The surface we are looking at is mostly helical, with hydrophobic side chains lying alongside several acidic ones. It belongs to an Hpt domain-containing protein from Mesonia, and the binder that covers it is a nanobody.

Here is the target sequence: MKLYNLDDVREMAAGDSDFIKEIVHAFLEEVPIDITQLYEAVQNENKPMVYAIAHKVKPNLQLFGLGLSHEIKQLEGWGKEQESYREDEILAIARRVKDTVLMATEALHKELD

And here is the starting nanobody: QVQLVESGGGLVQAGGSLRLSCAASRRSFSSYVNAWFRQAPGKEREFVAKIGGPGDKRTYGDSVKGRFTISRDKGKNTVYLQMDSLKPEDTAVYYCAARSLLLWPSGNTEYQYWGQGTQVTVSS

This is the structural model for those sequences.
Amino acid sequence: MKLYNLDDVREMAAGDSDFIKEIVHAFLEEVPIDITQLYEAVQNENKPMVYAIAHKVKPNLQLFGLGLSHEIKQLEGWGKEQESYREDEILAIARRVKDTVLMATEALHKELD
Amino acid sequence: QVQLVESGGGLVQAGGSLRLSCAASRRSFSSYVNAWFRQAPGKEREFVAKIGGPGDKRTYGDSVKGRFTISRDKGKNTVYLQMDSLKPEDTAVYYCAARSLLLWPSGNTEYQYWGQGTQVTVSS
């Protein structure tokens, strides 16, 4: 099972391999930091922060094909208080998102080498 | 995060040339779209030029096309704006800006980082 899918990145780049590398580098530098902060915000029940970060990273998680569209929308909805979840439930969702992103990051690093 | 510092502004006669530089602190420009904007007194901030994205594409505002050239040296983390055939109407504070390539898929065109600005004055 693939941890990520670069088809959307490739389409956006119109076959420009240097641009693909630049986008992947940006993802590797920025998204793991954002996802770690998202998880911490969930732990702290900082709903405005959860919404802000989930909304920010959502298009990037979709662009890299991480299969997290449902989970990130759950976090977004909880953060703007449109959805209710038990504490253990929302933490598990946040953990799954964080773990998946970090695993994808590791795989992407190997592909760039 | 990313600090941008412009240089190269000054006073020049109409028809003259200036080259602006924008240096980034500590971080690489490879993951960014870089741009120049300008703002004359009493006017809204105007797009001048940008570089980045697929093919490292260069795009210019209509008022400067053919006279200004944007370029960058990714190894030096420096963006340049070569301004030729300067007119009094080019008088403005010029700002360097940068945005992450990750904003591309969202359609968000806002720039995340801005320099302090450098004054360009073109006398008639």

Numbering runs sequentially along each chain, without an antibody scheme. However plausible they seem, the structures and binding effects are all computed predictions, and none is a measurement.

At the outset, the nanobody's CDR3 loop lies against the helices, CDR1 touches target Ala26, and CDR2 reaches target Asp16 and Phe19. Each trial makes one substitution in the running best, beginning with this design.

## Trial 1: L102D

Leu102 in CDR3 rests against the target's Ala26, Phe27, Glu30 and Asn60. Changing it to aspartate is predicted to diminish binding. No reliable pose emerges, but a negative charge probably sits badly between hydrophobic residues and a glutamate.

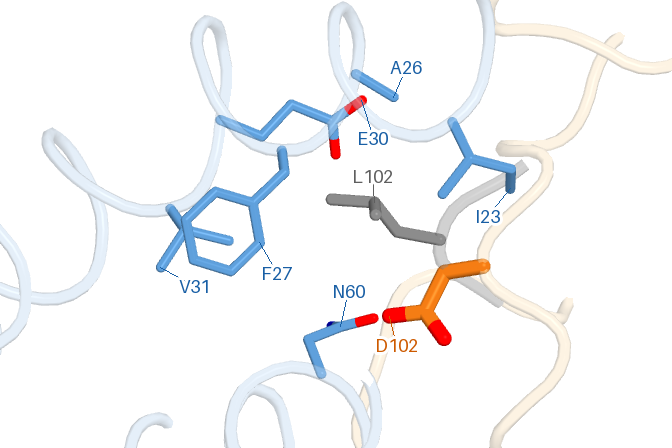
L102D laid onto the earlier pose, with the old side chain gray, the new one orange, and target Ile23, Ala26, Phe27, Glu30, Val31 and Asn60 blue. The close-ups each come from a single predicted structure, whose polar contacts are dashed; the text follows the consensus of the predictions, so the two can differ.

## Trial 2: S100N

In the same loop, Ser100, which hydrogen-bonds to target Glu30, becomes asparagine. We expect this to reduce affinity. The variant cannot be placed with confidence, so we can only suppose that the longer side chain fits the site less well.

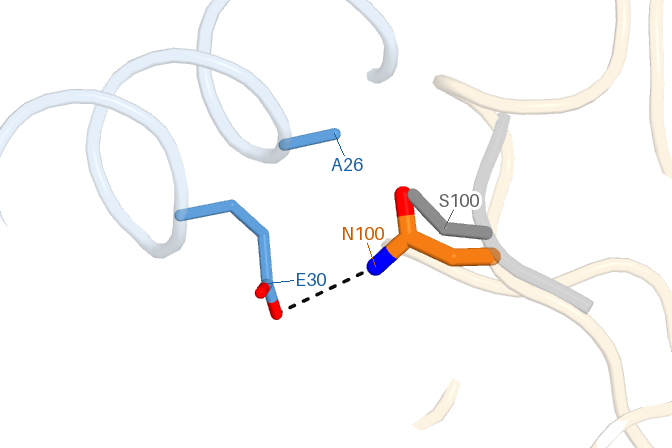
S100N beside target Ala26 and Glu30.

## Trial 3: W104L

Now leucine replaces Trp104, a CDR3 residue that leans on target Met12. The substitution is predicted to boost binding greatly, and it enters the running best. Leu104 itself only grazes target Pro59, but its neighbour Leu103 gains contact with target Pro59 and Leu63, plus a backbone hydrogen bond to Asn60. Removing the bulky ring may let the loop settle differently.

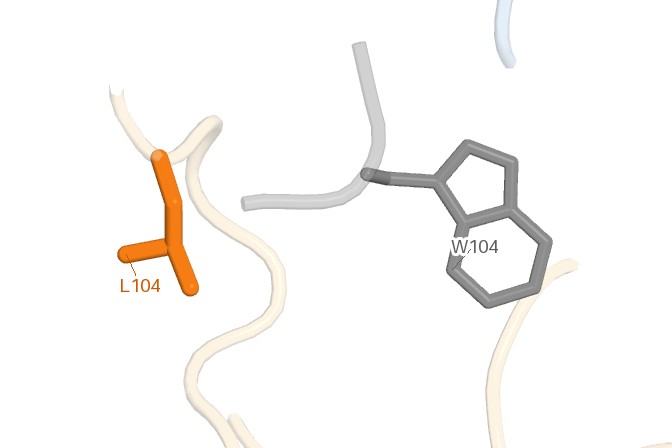
W104L, with the old binder laid onto the new pose and no target residue close enough to draw.

## Trial 4: P105V

In this new running best, Pro105 of CDR3 lies against target His55 and Lys56. Valine here is expected to reduce affinity, so proline stays. The valine meets target Met12 and Leu63, while binder Leu103 loses Pro59 and Asn60, and binder Ser30 loses Glu22. Proline's rigid ring may help shape the loop.

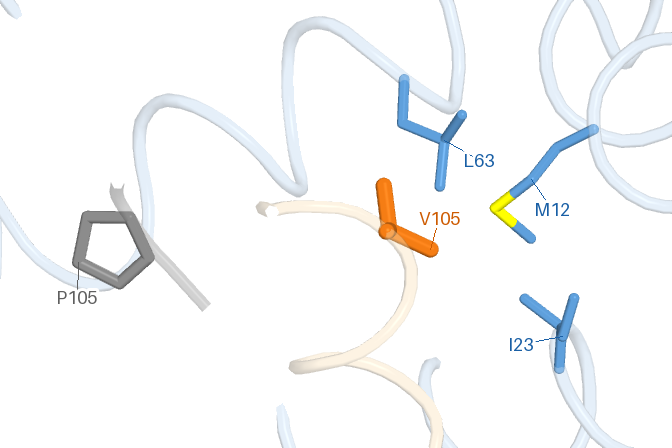
P105V near target Met12, Ile23 and Leu63, with the old binder laid onto the new pose.

## Trial 5: L101F

Leu101 in CDR3 nestles among target Phe19, Glu22 and Ile23. Enlarging it to phenylalanine is predicted to diminish binding sharply. The ring keeps Phe19 and Glu22 but loses Ile23, and a salt bridge from binder Arg26 to target Glu29 disappears. Both side chains are hydrophobic, so shape is the likely issue: a flat ring cannot always fit where a branched chain does.

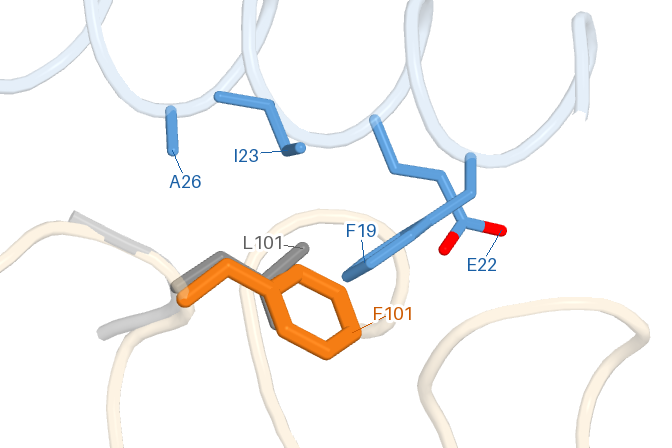
L101F among target Phe19, Glu22, Ile23 and Ala26.

## Trial 6: L102G

We return to binder Leu102, on target Ala26, Phe27, Glu30 and Asn60, and remove its side chain. The expected result is greatly reduced affinity. There is no dependable pose to inspect, though glycine would presumably leave the hydrophobic surface uncovered and loosen the loop.

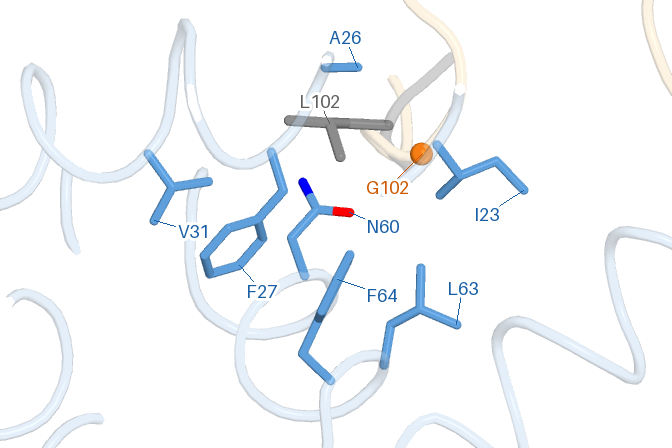
L102G with target Ile23, Ala26, Phe27, Val31, Asn60, Leu63 and Phe64.

## Trial 7: F29I

Phe29 in CDR1 makes no lasting contact with the target. What happens with isoleucine? It is predicted to boost binding greatly, and we carry it forward.

Ile29 has no steady contact either. Elsewhere, binder Pro54 gains target Met12 and Ala13, and the backbone hydrogen bond to target Asn60 passes from Leu103 to Leu102. Binder Leu103 also leaves target Pro59, and binder Arg26 loses its salt bridge to Glu29. The effect seems indirect, perhaps through repacking beneath CDR1 that shifts how the loops meet the target.

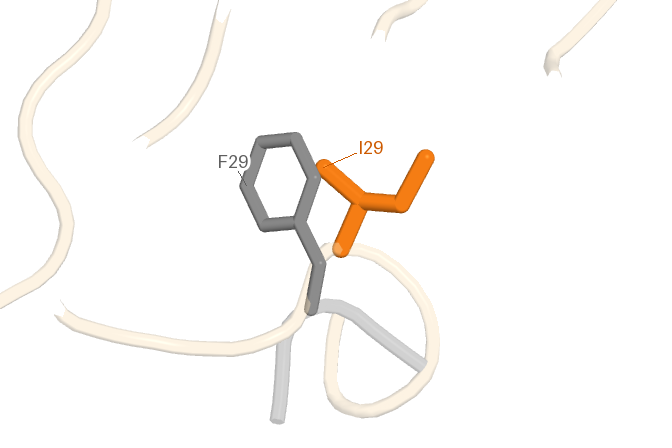
F29I, with no target residue near enough to draw.

## Trial 8: Y32F

Tyr32, also in CDR1 and without a steady partner on the target, loses its hydroxyl to become phenylalanine. This is expected to enhance affinity, and it joins the running best. Phe32 still has no stable contact, but binder Arg27 now lies against target Glu30 and forms a salt bridge with it. A small adjustment of the loop may bring those charges together.

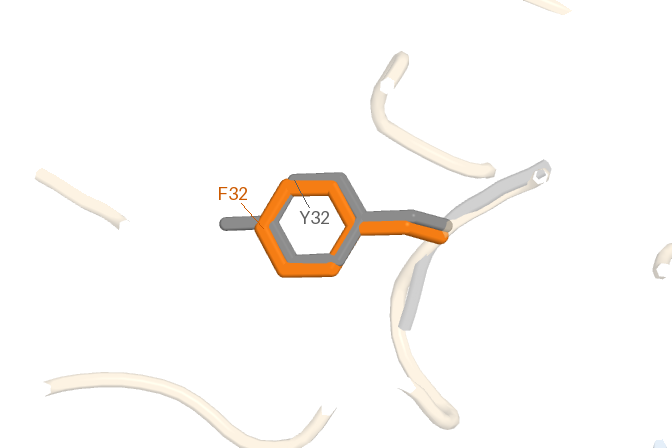
Y32F, with no target residue within drawing distance.

## Trial 9: G53I

Over in CDR2, Gly53 just brushes target Asp16 and Phe19. Putting isoleucine there is predicted to diminish binding severely. Ile53 finds no lasting contact, binder Pro54 loses target Met12 and Ala13, and binder Gly55 loses its backbone hydrogen bond to Asp16. The added bulk probably distorts the turn.

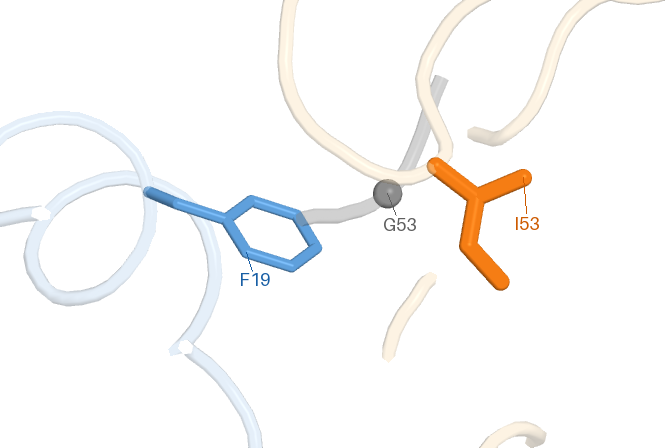
G53I beside target Phe19.

## Trial 10: G53E

The same glycine, at the edge of target Asp16 and Phe19, now becomes glutamate. Affinity is expected to be much reduced. Glu53 makes no steady contact, and binder Pro54 and Gly55 suffer the same losses as with isoleucine. Such different side chains doing the same damage suggests a problem of space or backbone geometry.

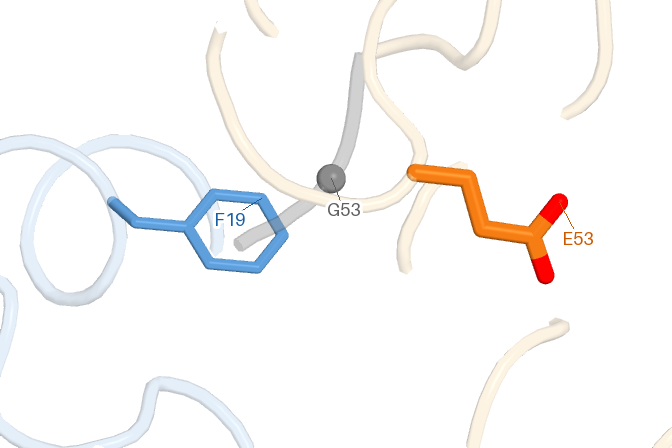
G53E next to target Phe19.

## Trial 11: R27K

Arg27 in CDR1 lies along target Glu29 and Glu30, forming salt bridges with them. Lysine, which is also positive, is predicted to diminish binding. It barely reaches those glutamates, and binder Ser31 loses its hydrogen bond to Glu29. Arginine's length and broad guanidinium group seem to matter beyond charge alone.

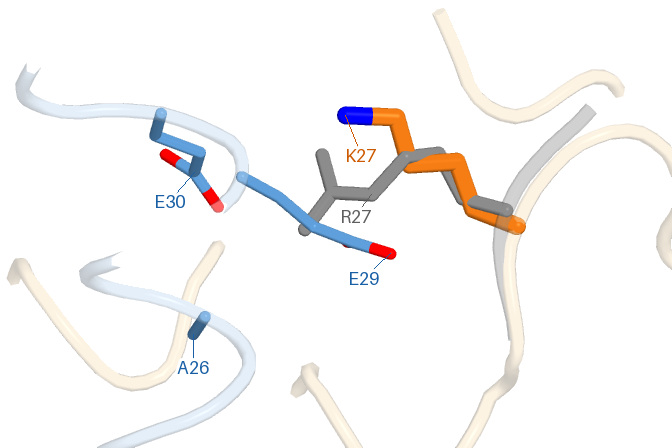
R27K with target Ala26, Glu29 and Glu30.

## Trial 12: R27G

Next, glycine replaces that arginine and its pairing with target Glu29 and Glu30. We expect reduced affinity, and Arg27 stays. Gly27 only skims Glu29, the bond from binder Ser31 goes again, and binder Ser106 leaves target Pro59. As with lysine, the missing salt bridges are a likely cause.

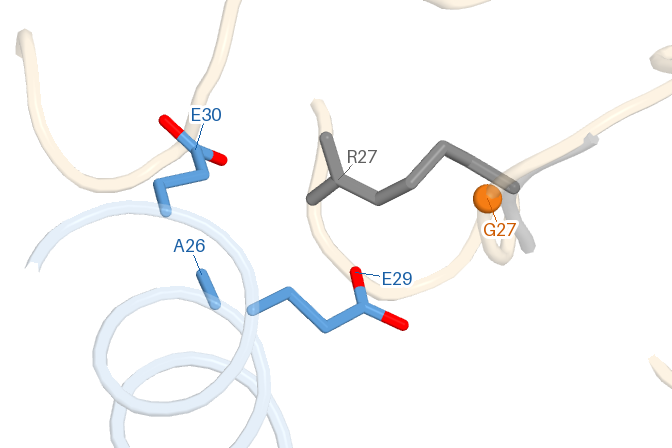
R27G facing target Ala26, Glu29 and Glu30.

## Trial 13: G55R

Gly55 in CDR2 hydrogen-bonds through its backbone to target Asp16. With arginine here, predicted binding is about the same, and the running best stands. The backbone bond survives, and Arg55 adds a hydrogen bond to the backbone of target Ala14, while binder Pro54 loses Met12. Gain and loss may cancel.

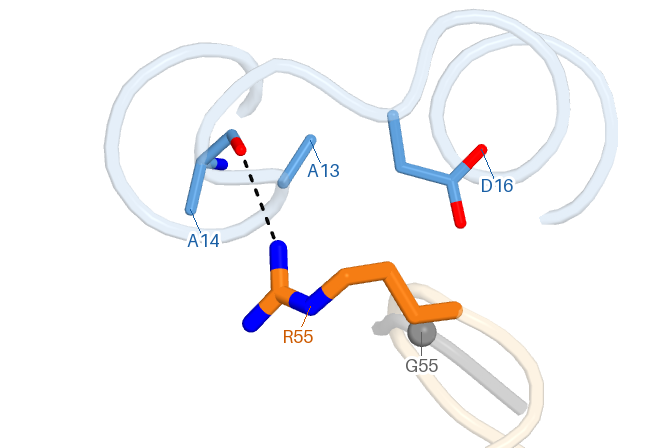
G55R near target Ala13, Ala14 and Asp16.

## Trial 14: L102H

By now binder Leu102 contacts target Ile23, Ala26, Phe27, Glu30 and Asn60, with a backbone hydrogen bond to the last. Histidine in its place is predicted to diminish binding drastically. The nanobody adopts a different pose, in which His102 meets target Phe19, Glu22 and Ile23 and hydrogen-bonds to Glu22. Like aspartate and glycine, this polar ring apparently cannot supply leucine's hydrophobic fit.

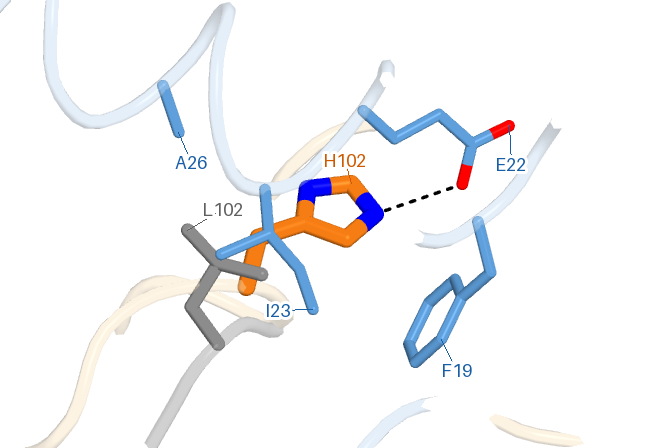
L102H with target Phe19, Glu22, Ile23 and Ala26, the old binder laid onto the new pose.

## Trial 15: L104A

Binder Leu104, which now rests on target Met12 and Phe19, is trimmed to alanine. Expected affinity hardly changes, and we keep leucine. Ala104 only grazes target Pro59, but binder Leu103 picks up Met12 and Pro59 and takes over the Asn60 backbone bond from Leu102. Binder Pro105 loses Met12 and Leu63. The loop seems able to compensate for a smaller residue here.

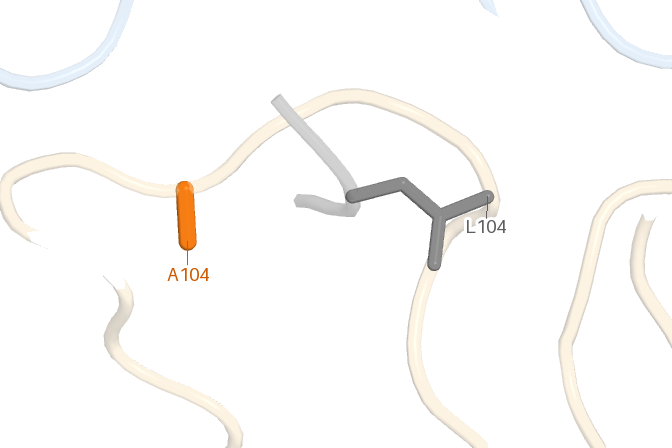
L104A, with the old binder laid onto the new pose and no target residue near enough to show.

## Trial 16: S100D

Binder Ser100, still hydrogen-bonded to target Glu30, becomes aspartate. This substitution is expected to reduce affinity steeply. It puts a negative charge close to Glu30, and binder Ser31 loses target Ala26. Since neutral asparagine also fared worse than serine, repulsion probably adds to a poor fit.

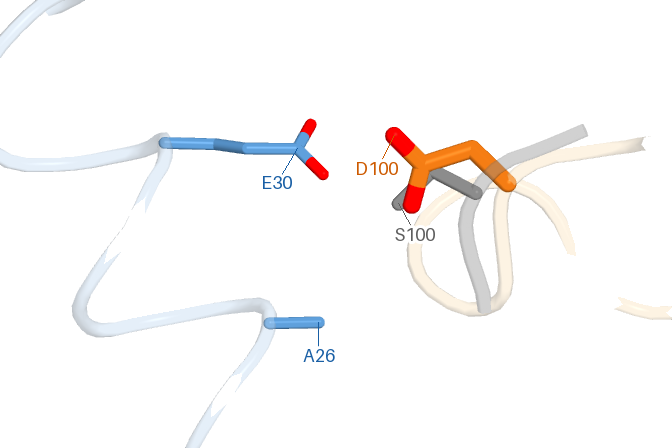
S100D alongside target Ala26 and Glu30.

## Trial 17: G53N

Back in CDR2, we try asparagine at Gly53, which lightly touches target Asp16 and Phe19. The prediction is strongly diminished binding. Asn53 scarcely meets Phe19, binder Pro54 loses target Met12, and binder Ser106 loses Pro59. Asparagine can often adopt glycine's unusual backbone angles, so there may simply be too little room for these side chains.

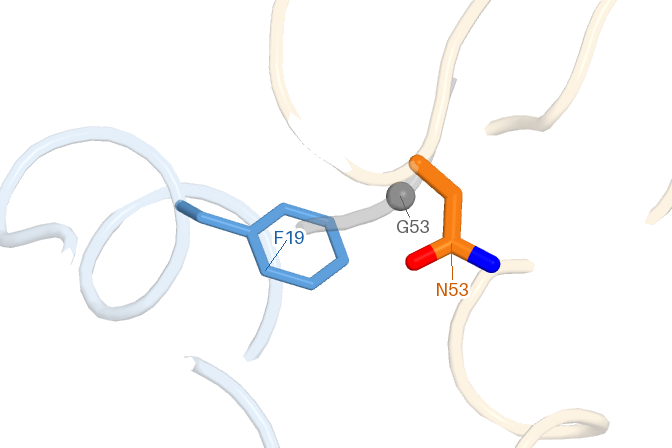
G53N with target Phe19.

## Trial 18: L104Y

Tyrosine takes the place of binder Leu104, which sits against target Met12 and Phe19. It is expected to reduce affinity. Tyr104 keeps Met12 but loses Phe19, and binder Pro54 comes away from Met12 and Ala13. Taken with tryptophan and alanine, this suggests that aromatic bulk is harder to accommodate here than a small side chain.

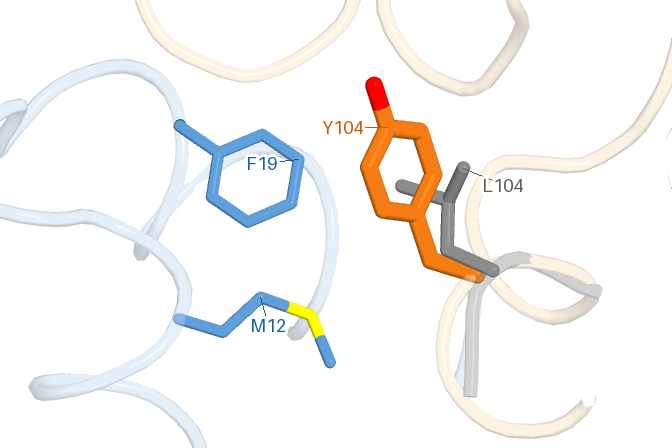
L104Y beside target Met12 and Phe19.

## Trial 19: D56N

Asp56 in CDR2 has only glancing contact with target Asp16. Neutralising it to asparagine is predicted to leave binding essentially unchanged, so aspartate remains. The contact stays marginal, which may be why the charge matters little. Binder Pro105 loses target Met12 and binder Ser106 loses Pro59, and the contacts do not explain why this costs so little.

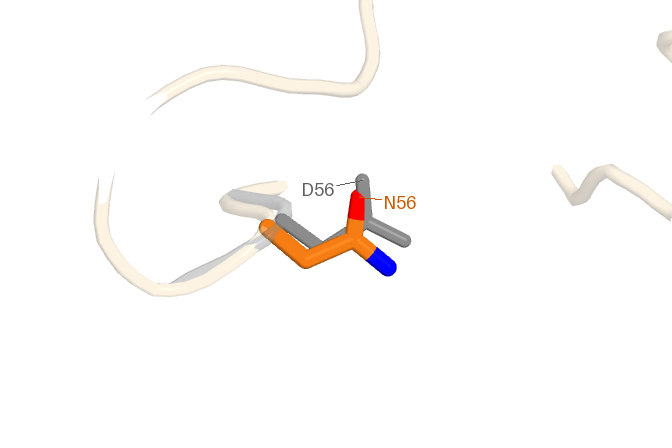
D56N, with no target residue close enough to appear.

## The overall best

The best design carries W104L, F29I and Y32F. Together they are predicted to boost binding greatly over the start, and the interface is modelled with confidence.

Here is its sequence: QVQLVESGGGLVQAGGSLRLSCAASRRSISSFVNAWFRQAPGKEREFVAKIGGPGDKRTYGDSVKGRFTISRDKGKNTVYLQMDSLKPEDTAVYYCAARSLLLLPSGNTEYQYWGQGTQVTVSS

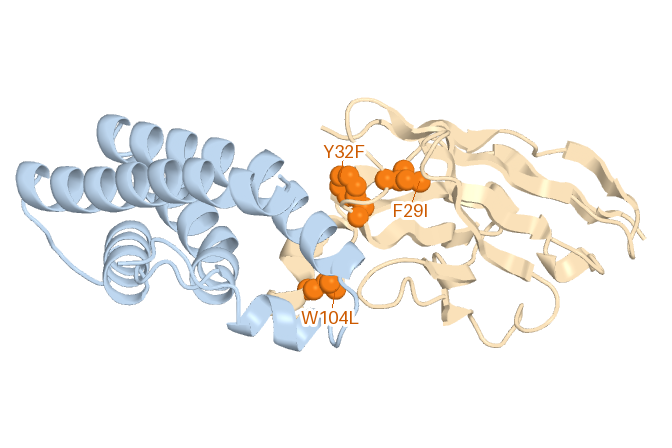
The whole final complex, with the target pale blue, the binder pale orange, and the side chains changed by F29I, Y32F and W104L as orange spheres.

So what does this target want from a binder? At the centre, the predictions favor branched hydrophobic side chains: binder Leu101 on target Phe19 and Ile23, and Leu102 on target Ile23, Ala26 and Phe27, with its backbone bonded to Asn60. Around target Met12, they favor a compact arrangement of binder Pro54, Pro105 and leucine at position 104, where alanine does about as well.

Along the acidic edge, they favor binder Arg27 reaching target Glu29 and Glu30, and a small hydrogen-bond donor, Ser100, facing Glu30. Binder Ser31 bonds to Glu29 and framework Lys74 pairs with target Glu22, though neither was varied. In CDR2, glycine is preferred at position 53, while position 55 holds target Asp16 through its backbone and tolerates arginine. Residues without steady target contacts matter too, with Ile29 and Phe32 favored in CDR1.

The predictions argue against aromatic rings at binder positions 101 and 104, polar residues or glycine at 102, valine at 105, added bulk at 53, a shorter side chain at 27, and asparagine or especially aspartate at 100.